Editing a minibinder against a carboxypeptidase regulatory-like domain protein

The target was a carboxypeptidase regulatory-like domain-containing protein from Erysipelotrichaceae.

Target sequence: MVDIATGYLRIEAYNTDQQPVNDAQVNIYHTDMKAENMIYQTTTGADGRTEDIALDAPDISLSMMQSNERPYEQYHVEVIKETFDIEETRNVQVFPENGSTLHVELQPSMQDYQRRNIRILEDHKMWLAQVNFNA

Starting binder sequence: SLYKRKSIPVKEFKKYMEEVLKENEKGKVSGEEVAKYAKTVGIKPKKDPKKMTKKEKAKYLKKIIKILEDIEEEAEEKGYPDVSIKIQN

Co-folded model of the target and the binder:
Amino acid sequence: MVDIATGYLRIEAYNTDQQPVNDAQVNIYHTDMKAENMIYQTTTGADGRTEDIALDAPDISLSMMQSNERPYEQYHVEVIKETFDIEETRNVQVFPENGSTLHVELQPSMQDYQRRNIRILEDHKMWLAQVNFNA
Amino acid sequence: SLYKRKSIPVKEFKKYMEEVLKENEKGKVSGEEVAKYAKTVGIKPKKDPKKMTKKEKAKYLKKIIKILEDIEEEAEEKGYPDVSIKIQN
Repeated sequence: MVDIATGYLRIEAYNTDQQPVNDAQVNIYHTDMKAENMIYQTTTGADGRTEDIALDAPDISLSMMQSNERPYEQYHVEVIKETFDIEETRNVQVFPENGSTLHVELQPSMQDYQRRNIRILEDHKMWLAQVNFNA
Repeated sequence: SLYKRKSIPVKEFKKYMEEVLKENEKGKVSGEEVAKYAKTVGIKPKKDPKKMTKKEKAKYLKKIIKILEDIEEEAEEKGYPDVSIKIQN
């Protein structure tokens, strides 16, 4: 019997002065970034953070181990805030029964329109931060 | 050179990949170069890029071009046609 497991993702948005960006729109997509593949939509709060977002991930505890299967699912995230360029991060990894944080630095728009800046993560590497990290 | 830039407009990168594809027909493109371009668009490169054949290199380059075309289409549909991509080194 094979079940879908759950992993958690939090988005943290900051400007170039490392200040949190409140009320930034966060859209999460699975597969590609076409509108029909948007699976979650939220905003950052005053601390620049979203809630912990529950996302599907592979459940390997109830299935046979497969030697070449990745142990995570991939999602795509865009962060949108007026006066900033749009920051898009593709191939964000979500592991089962694990929490991770995606840090997004927003760049002030230097034009009278928003550019779209894309970062595509490597499918075998992930930078993780603890959800409740004490600094 | 491309590797000194932090980012590049997607349209420019696609045009550069088209040029690289043409140079690959002349045997002038290394597998290591193709692997680096592939990383920028999230493609996992072959474990030993030095052993890539000319046909394999062309297949990767065409896949990179297709991904960039899809990114342009998605951005245009969303109303944000000025799109840049961060270069992976």

All structures and binding outcomes here were predicted by computation, not measured.

1. The first candidate carried Y80H and S84R. The binder's loop residue Tyr80 had rested against target Ile86 and Arg116, while Ser84, in its second strand, had paired backbone to backbone with target Arg116 and Ile118. Predicted affinity increased, and this became the parent, the design on which further edits were made. His80 kept the packing and added a hydrogen bond to target Arg116, a plausible source of the gain, though the edits were not separated. Arg84 kept the strand pairing and lay against target Arg115 despite their like charges.

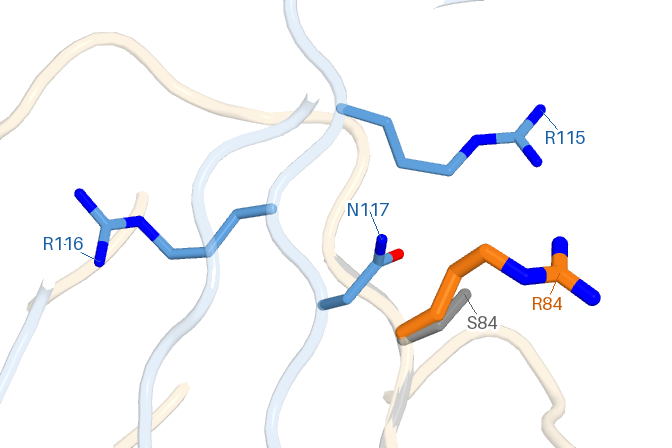
S84R beside target Arg115, Arg116 and Asn117, with the old side chain gray, the new one orange and target residues blue. Dashes in these pictures mark polar contacts in a single prediction; some don't hold up in repeat predictions, and the text doesn't count them.

2. Next came K44Q and K78M. Binder Lys44, in a loop, had grazed target Asp123. Lys78, in the binder's third helix, had formed a salt bridge with target Glu78 and hydrogen bonds to target Tyr29 and the Met33 backbone. Predicted binding was weaker, so the parent stayed. Gln44 reached target Leu128, but Met78 kept only packing against target Met33. Methionine has lysine's reach without its charged amino group, and losing those polar contacts probably mattered.

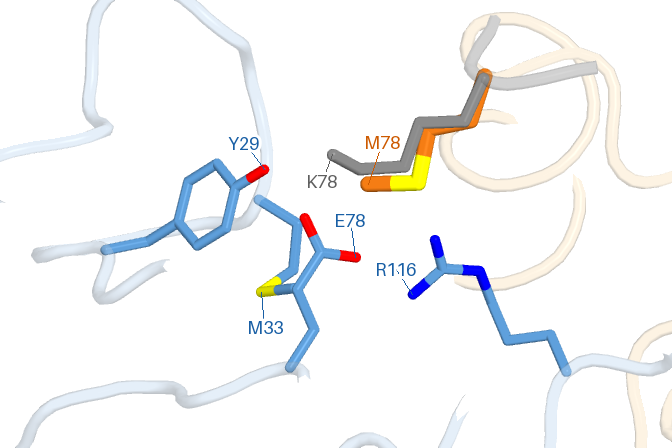
K78M with target Tyr29, Met33, Glu78 and Arg116.

3. This candidate combined L21E, V34L, T40V and Q88N. In the binder's first two helices, Leu21 and Val34 had made no lasting target contact and Thr40 had brushed target Ile120, whose backbone was hydrogen-bonded to binder loop residue Gln88. The calculation favored the set, and all four edits were carried forward. Val40 still only brushed Ile120, and the other new residues had no stable partner on the target. The contacts did not explain the gain.

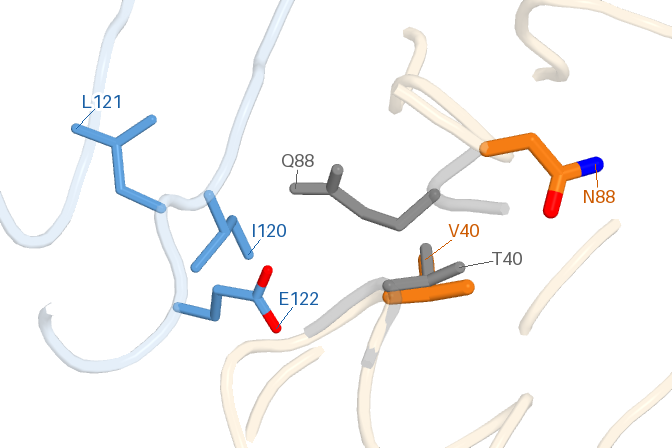
Q88N and T40V near target Ile120, Leu121 and Glu122.

4. K78F and R84F placed aromatic rings where binder Lys78 had bonded to target Tyr29, Met33 and Glu78, and where Arg84 had leaned on target Arg115. The candidate was expected to be a much weaker binder and was dropped. Phe78 lay against target Met33 and Lys34 without any polar bonds, while Phe84 preserved the packing and strand pairing. Position 78 looked the likelier cause, although packing against target Ile86 and Ile120 was also lost elsewhere.

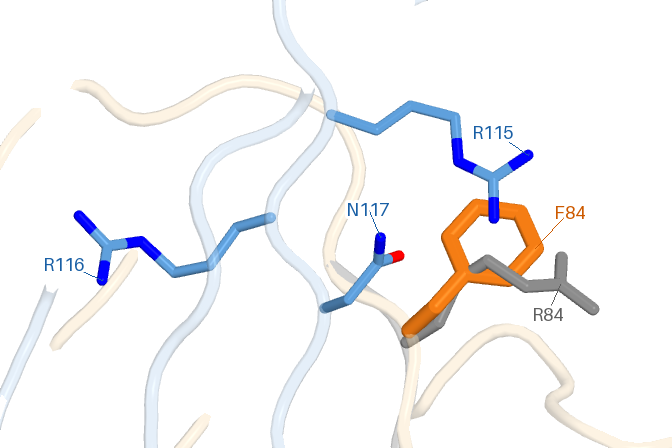
R84F alongside target Arg115, Arg116 and Asn117.

5. K39L, K44F, R84D and K86R were tried together. Binder Lys39, in the second helix, had contacted target Glu122, and Lys44 target Leu128. On the binder's strand, Arg84 and Lys86 had lain against target Arg115 and Arg119, respectively. Predicted affinity decreased sharply, and the parent was retained. Asp84 gained a salt bridge to target Arg115 and Arg86 behaved like the lysine, but Leu39 and Phe44 gave up the earlier packing, and binder Asp82 lost its hydrogen bond to target Tyr113. The new charge pair apparently could not offset the losses.

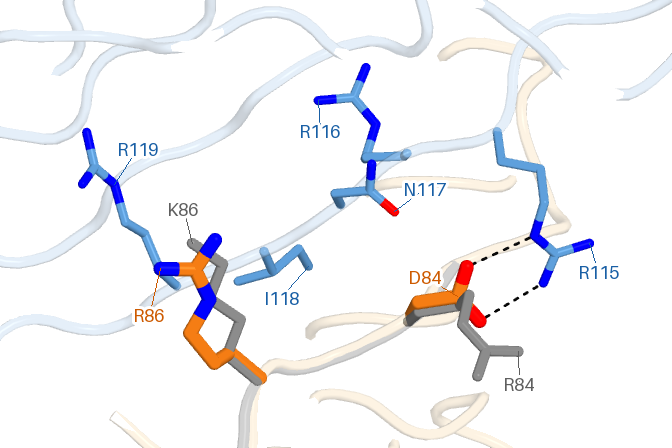
R84D and K86R along target residues Arg115 to Arg119.

6. The edits here were H80Q and D82Y. Binder His80 had contacted target Ile86 and Arg116. Asp82, on the binder's strand, had made a hydrogen bond to target Tyr113, a salt bridge to Arg115 and a backbone pairing with Arg116. The pair was strongly disfavored by the calculation and discarded. The binder could not be placed reliably, so its new contacts were unknown. A bulky ring may have fitted poorly where a small acid met arginines, but losing the histidine could also have contributed.

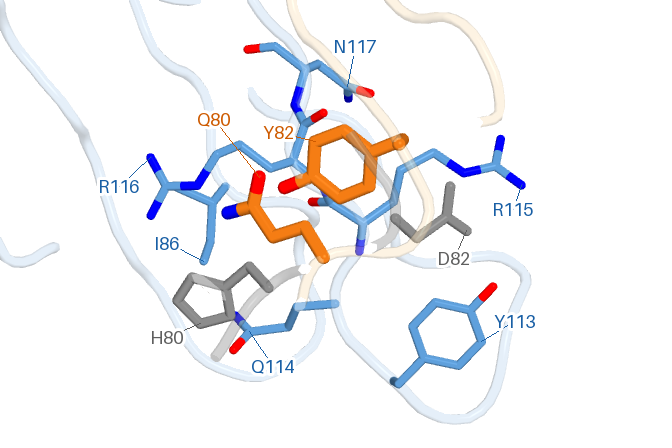
D82Y and H80Q laid onto the parent's pose, with target Ile86 and Tyr113 to Asn117.

7. P81E changed a binder loop proline with no lasting target contact, and R84Q changed the arginine lying against target Arg115. These edits were expected to enhance affinity, and both entered the parent. Gln84 kept the packing and strand pairing without setting a positive charge beside Arg115, which plausibly eased repulsion. Binder Glu74 also gained contacts with target Met33. Glu81 found no partner, though replacing proline might have let the loop adjust.

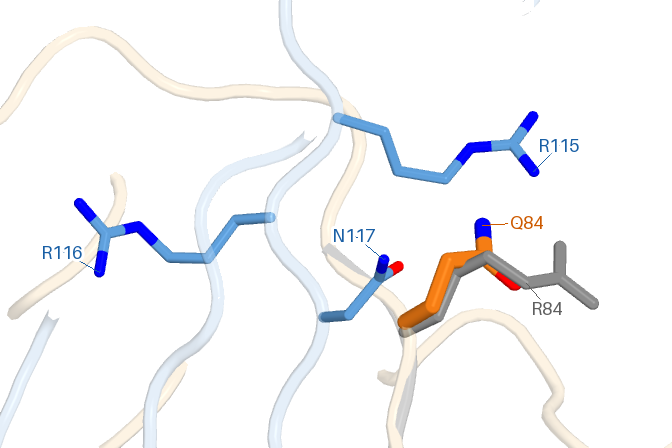
R84Q next to target Arg115, Arg116 and Asn117.

8. E74M and V83Y altered the binder's third helix and second strand. Glu74 had formed a salt bridge with target Arg90 and a hydrogen bond to the target's Met33 backbone, and Val83 had nestled against target Arg116 and Ile118. Predicted binding was far weaker, and neither edit was kept. Met74 touched target Met33 and Lys34 without the polar bonds, and Tyr83 no longer packed against Ile118. Both the missing charge and a poor fit for the larger ring were possible causes.

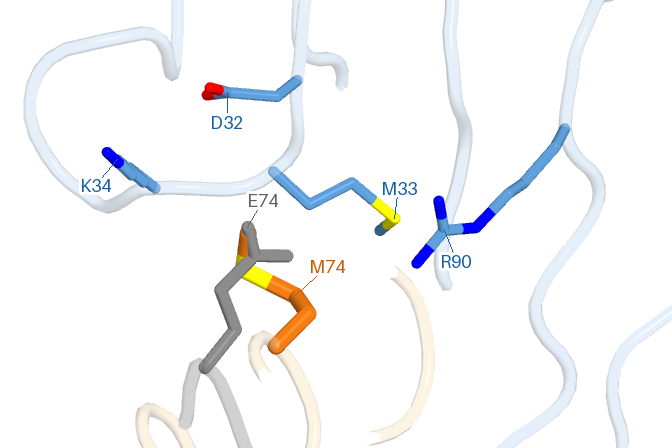
E74M among target Asp32, Met33, Lys34 and Arg90.

9. D82E lengthened one binder side chain by a carbon, and Q84N shortened another. Asp82 had engaged target Tyr113 and formed a salt bridge with target Arg115, against which Gln84 also rested. The pair was expected to reduce affinity, leaving the parent in place. Glu82 held on to Tyr113 but lost the salt bridge, and Asn84 traded its packing for a hydrogen bond to target Asn117. Side-chain length therefore seemed to matter around Arg115, even with the functional groups unchanged.

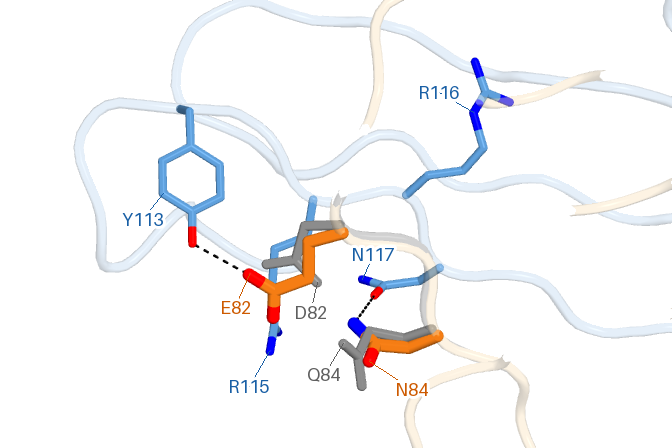
D82E and Q84N with target Tyr113, Arg115, Arg116 and Asn117.

10. K44N and N89Q both fell in binder loops. Lys44 had lightly touched target Asp123 and Lys125, and the terminal Asn89 had skimmed target Arg119 and Ile120. Predicted affinity was essentially unchanged, and the parent stayed. Asn44 settled against target Leu128, while Gln89 made no persistent contact. The original contacts were marginal, so there was probably little to lose.

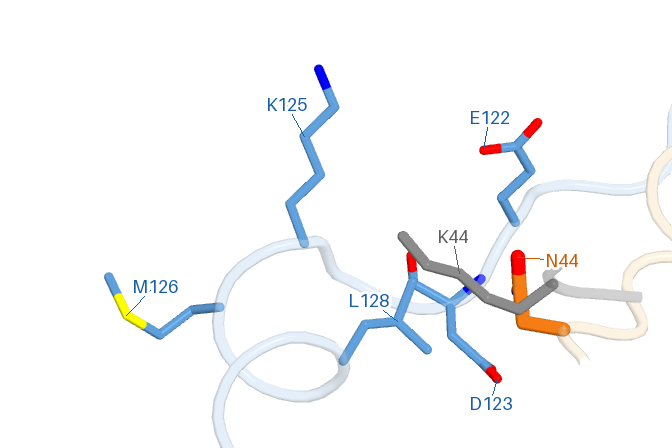
K44N near target Glu122, Asp123, Lys125 and Leu128.

11. This candidate carried V40Y, V41K, K86G and N89Y. Binder Val40 and Val41, in the second helix, had grazed target Ile120, as had Asn89. Lys86 had lain along target Arg119 while pairing with the target's Ile118 backbone. The calculation heavily disfavored the set, which was dropped. Lys41 reached target Glu122, but neither tyrosine found a stable contact, and Gly86 kept only the backbone pairing. Glycine has no side chain to pack and tends to destabilize strands, making it a reasonable suspect among the four.

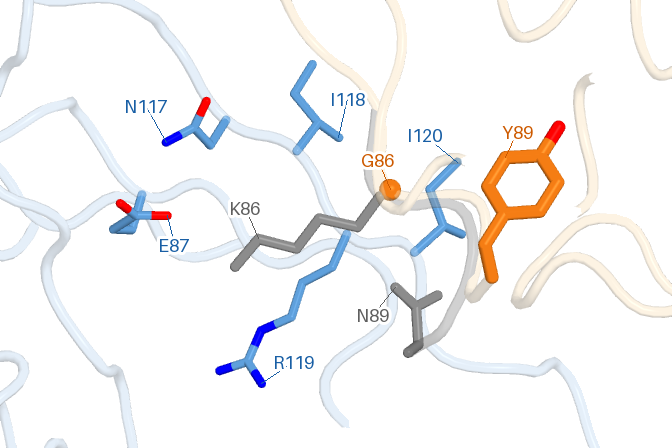
K86G and N89Y with target Glu87 and Asn117 to Ile120.

12. E77S and V83K followed. Binder Glu77, in the third helix, had just reached target Lys34, and Val83 had sat against target Arg116 and Ile118. The result was expected to be a weaker binder and was not kept. Ser77 retained the light contact, whereas Lys83 kept Arg116 but lost Ile118, as tyrosine had. This suggested that a compact, hydrophobic, strand-favoring residue suited position 83, although neither replacement was tested alone.

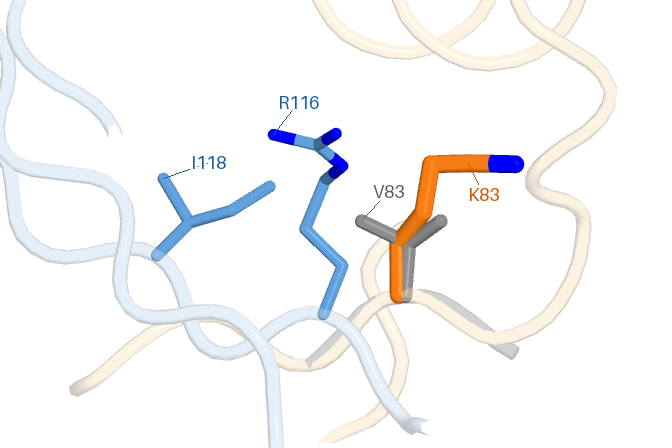
V83K beside target Arg116 and Ile118.

13. V41R and Q84R introduced arginines where binder Val41 had brushed target Ile120 and Gln84 had rested on target Arg115. Predicted affinity decreased greatly, so the parent remained. Arg41 only skimmed target Ile120 to Glu122, Arg84 again brought like charge near Arg115, and binder Glu74 lost its hydrogen bond to target Met33. Repulsion at position 84 would agree with candidate 7. Arginine had been part of the gain in candidate 1, but there it replaced serine and came with Y80H.

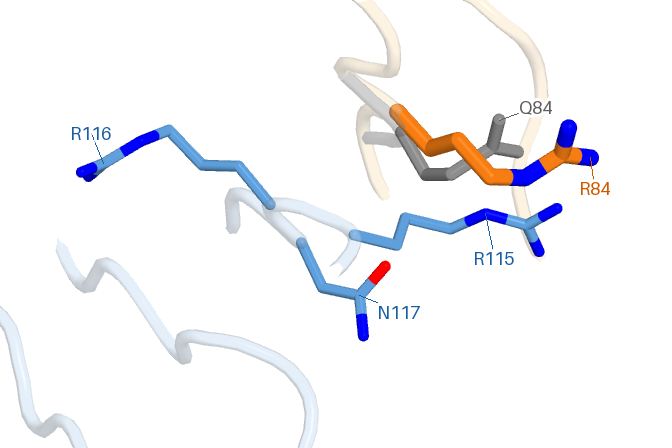
Q84R with target Arg115, Arg116 and Asn117.

14. V40N, E73D, E74G and K78E all lay in binder helices. Val40 and Glu73 had made glancing contact with target Ile120 and Lys34, respectively, while Glu74 and Lys78 had formed salt bridges with target Arg90 and Glu78. Predicted binding was weaker, and the edits were set aside. Asn40 still grazed Ile120, Asp73 and Gly74 had no lasting contacts, and the binder's new Glu78 merely rested on target Lys34. Losing both salt bridges probably hurt, perhaps cushioned by a new one between binder Glu77 and target Lys34.

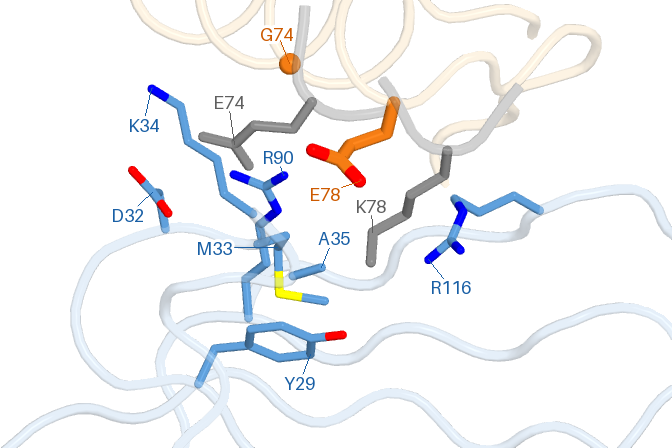
K78E and E74G with target Tyr29, Asp32, Met33, Lys34, Arg90 and Arg116.

15. V41A trimmed a binder valine that had lightly touched target Ile120, and K57R changed a third-helix lysine with no regular target contact. Predicted binding was stronger, making this the new parent. Ala41 kept the faint contact and Arg57 gained none. Binder Lys86 picked up packing against target Ile118, which might have reflected a small shift in fit, but the edited residues' own contacts offered no explanation.

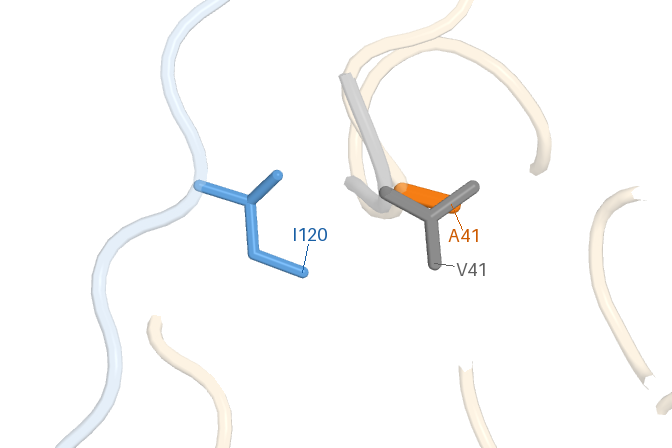
V41A next to target Ile120.

16. E73R and I85K each added positive charge to the binder. In this parent, Glu73 had formed a salt bridge with target Lys34, and the strand residue Ile85 had lightly contacted target Ile118 and Ile120. The edits were expected to reduce affinity substantially and were rejected. No reliable bound arrangement emerged. Arg73 may have repelled Lys34, or Lys85 may have put charge into hydrophobic surroundings, but neither idea could be checked.

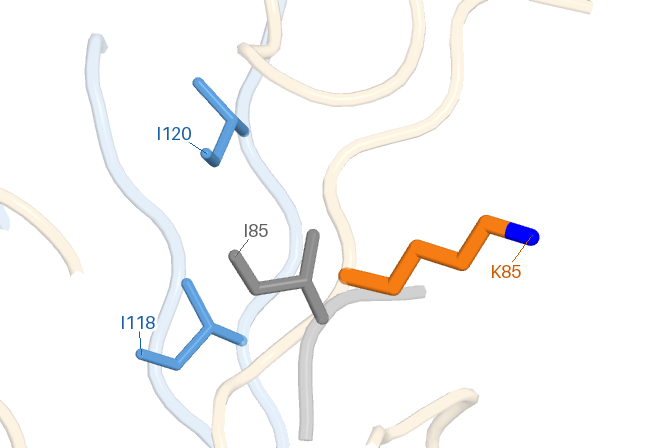
I85K laid onto the parent's pose, with target Ile118 and Ile120.

17. H80I, D82E, K86I and N89E were combined. Binder His80 had packed against target Ile86 and hydrogen-bonded to Arg116, and Asp82 had engaged target Tyr113 and Arg115. Binder Lys86 had formed a salt bridge with target Glu87, and Asn89 had rested on target Arg119. The calculation disfavored this candidate, and the parent stood. On the binder, Ile80 made only faint contacts, Glu82 stopped packing on target Tyr113 but kept the hydrogen bond, and Ile86 lost the salt bridge. These losses apparently outweighed new salt bridges from binder Glu89 to target Arg119 and from binder Arg5 to target Glu87.

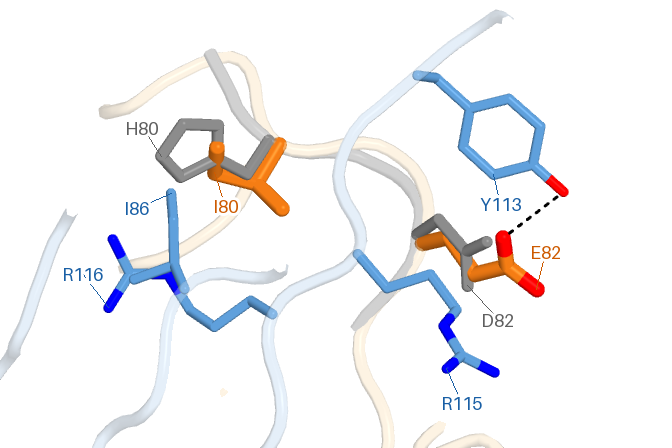
D82E and H80I with target Ile86, Tyr113, Arg115 and Arg116.

The best design overall was candidate 15, which differed from the start by L21E, V34L, T40V, V41A, K57R, Y80H, P81E, S84Q and Q88N. Its predicted binding was far stronger than that of the starting design, and its interface was modeled with confidence.

Final binder sequence: SLYKRKSIPVKEFKKYMEEVEKENEKGKVSGEELAKYAKVAGIKPKKDPKKMTKKERAKYLKKIIKILEDIEEEAEEKGHEDVQIKINN

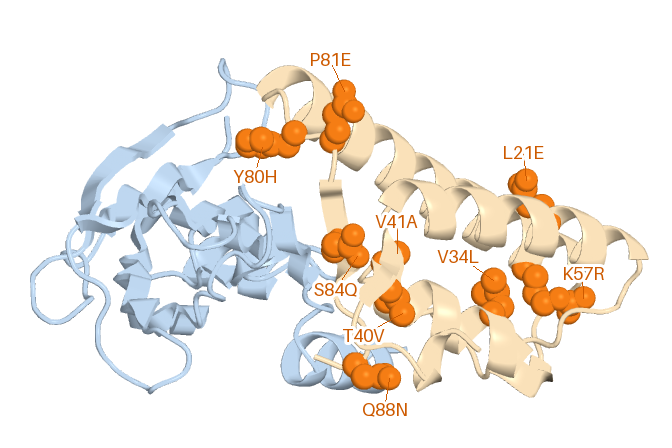
The whole final complex, with the target pale blue, the binder pale orange and side chains that differ from the start as orange spheres.

The predictions favored a binder strand, residues 82 to 86, paired with the backbone of target Arg116 and Ile118. Along it they preferred a short acid at 82 near target Tyr113 and Arg115, a compact hydrophobic residue at 83 against target Ile118, and neutral glutamine at 84 beside target Arg115. Isoleucine remained at 85, and lysine at 86 could reach both target Glu87 and Arg119. Just before the strand, histidine at 80 combined packing with a hydrogen bond.

The binder's third helix supplied complementary charges, with Glu73 facing target Lys34, Glu74 facing target Arg90, and Lys78 engaging target Glu78, Tyr29 and Met33. The calculation disfavored candidates that removed or reversed these charges, put tyrosine or lysine at 83, lengthened or enlarged 82, replaced Gln84 with arginine, charged position 85 or put glycine at 86. Because every candidate carried several edits, these preferences were inferred from combinations and were best supported where the pattern recurred, as at binder positions 78, 82, 83 and 84.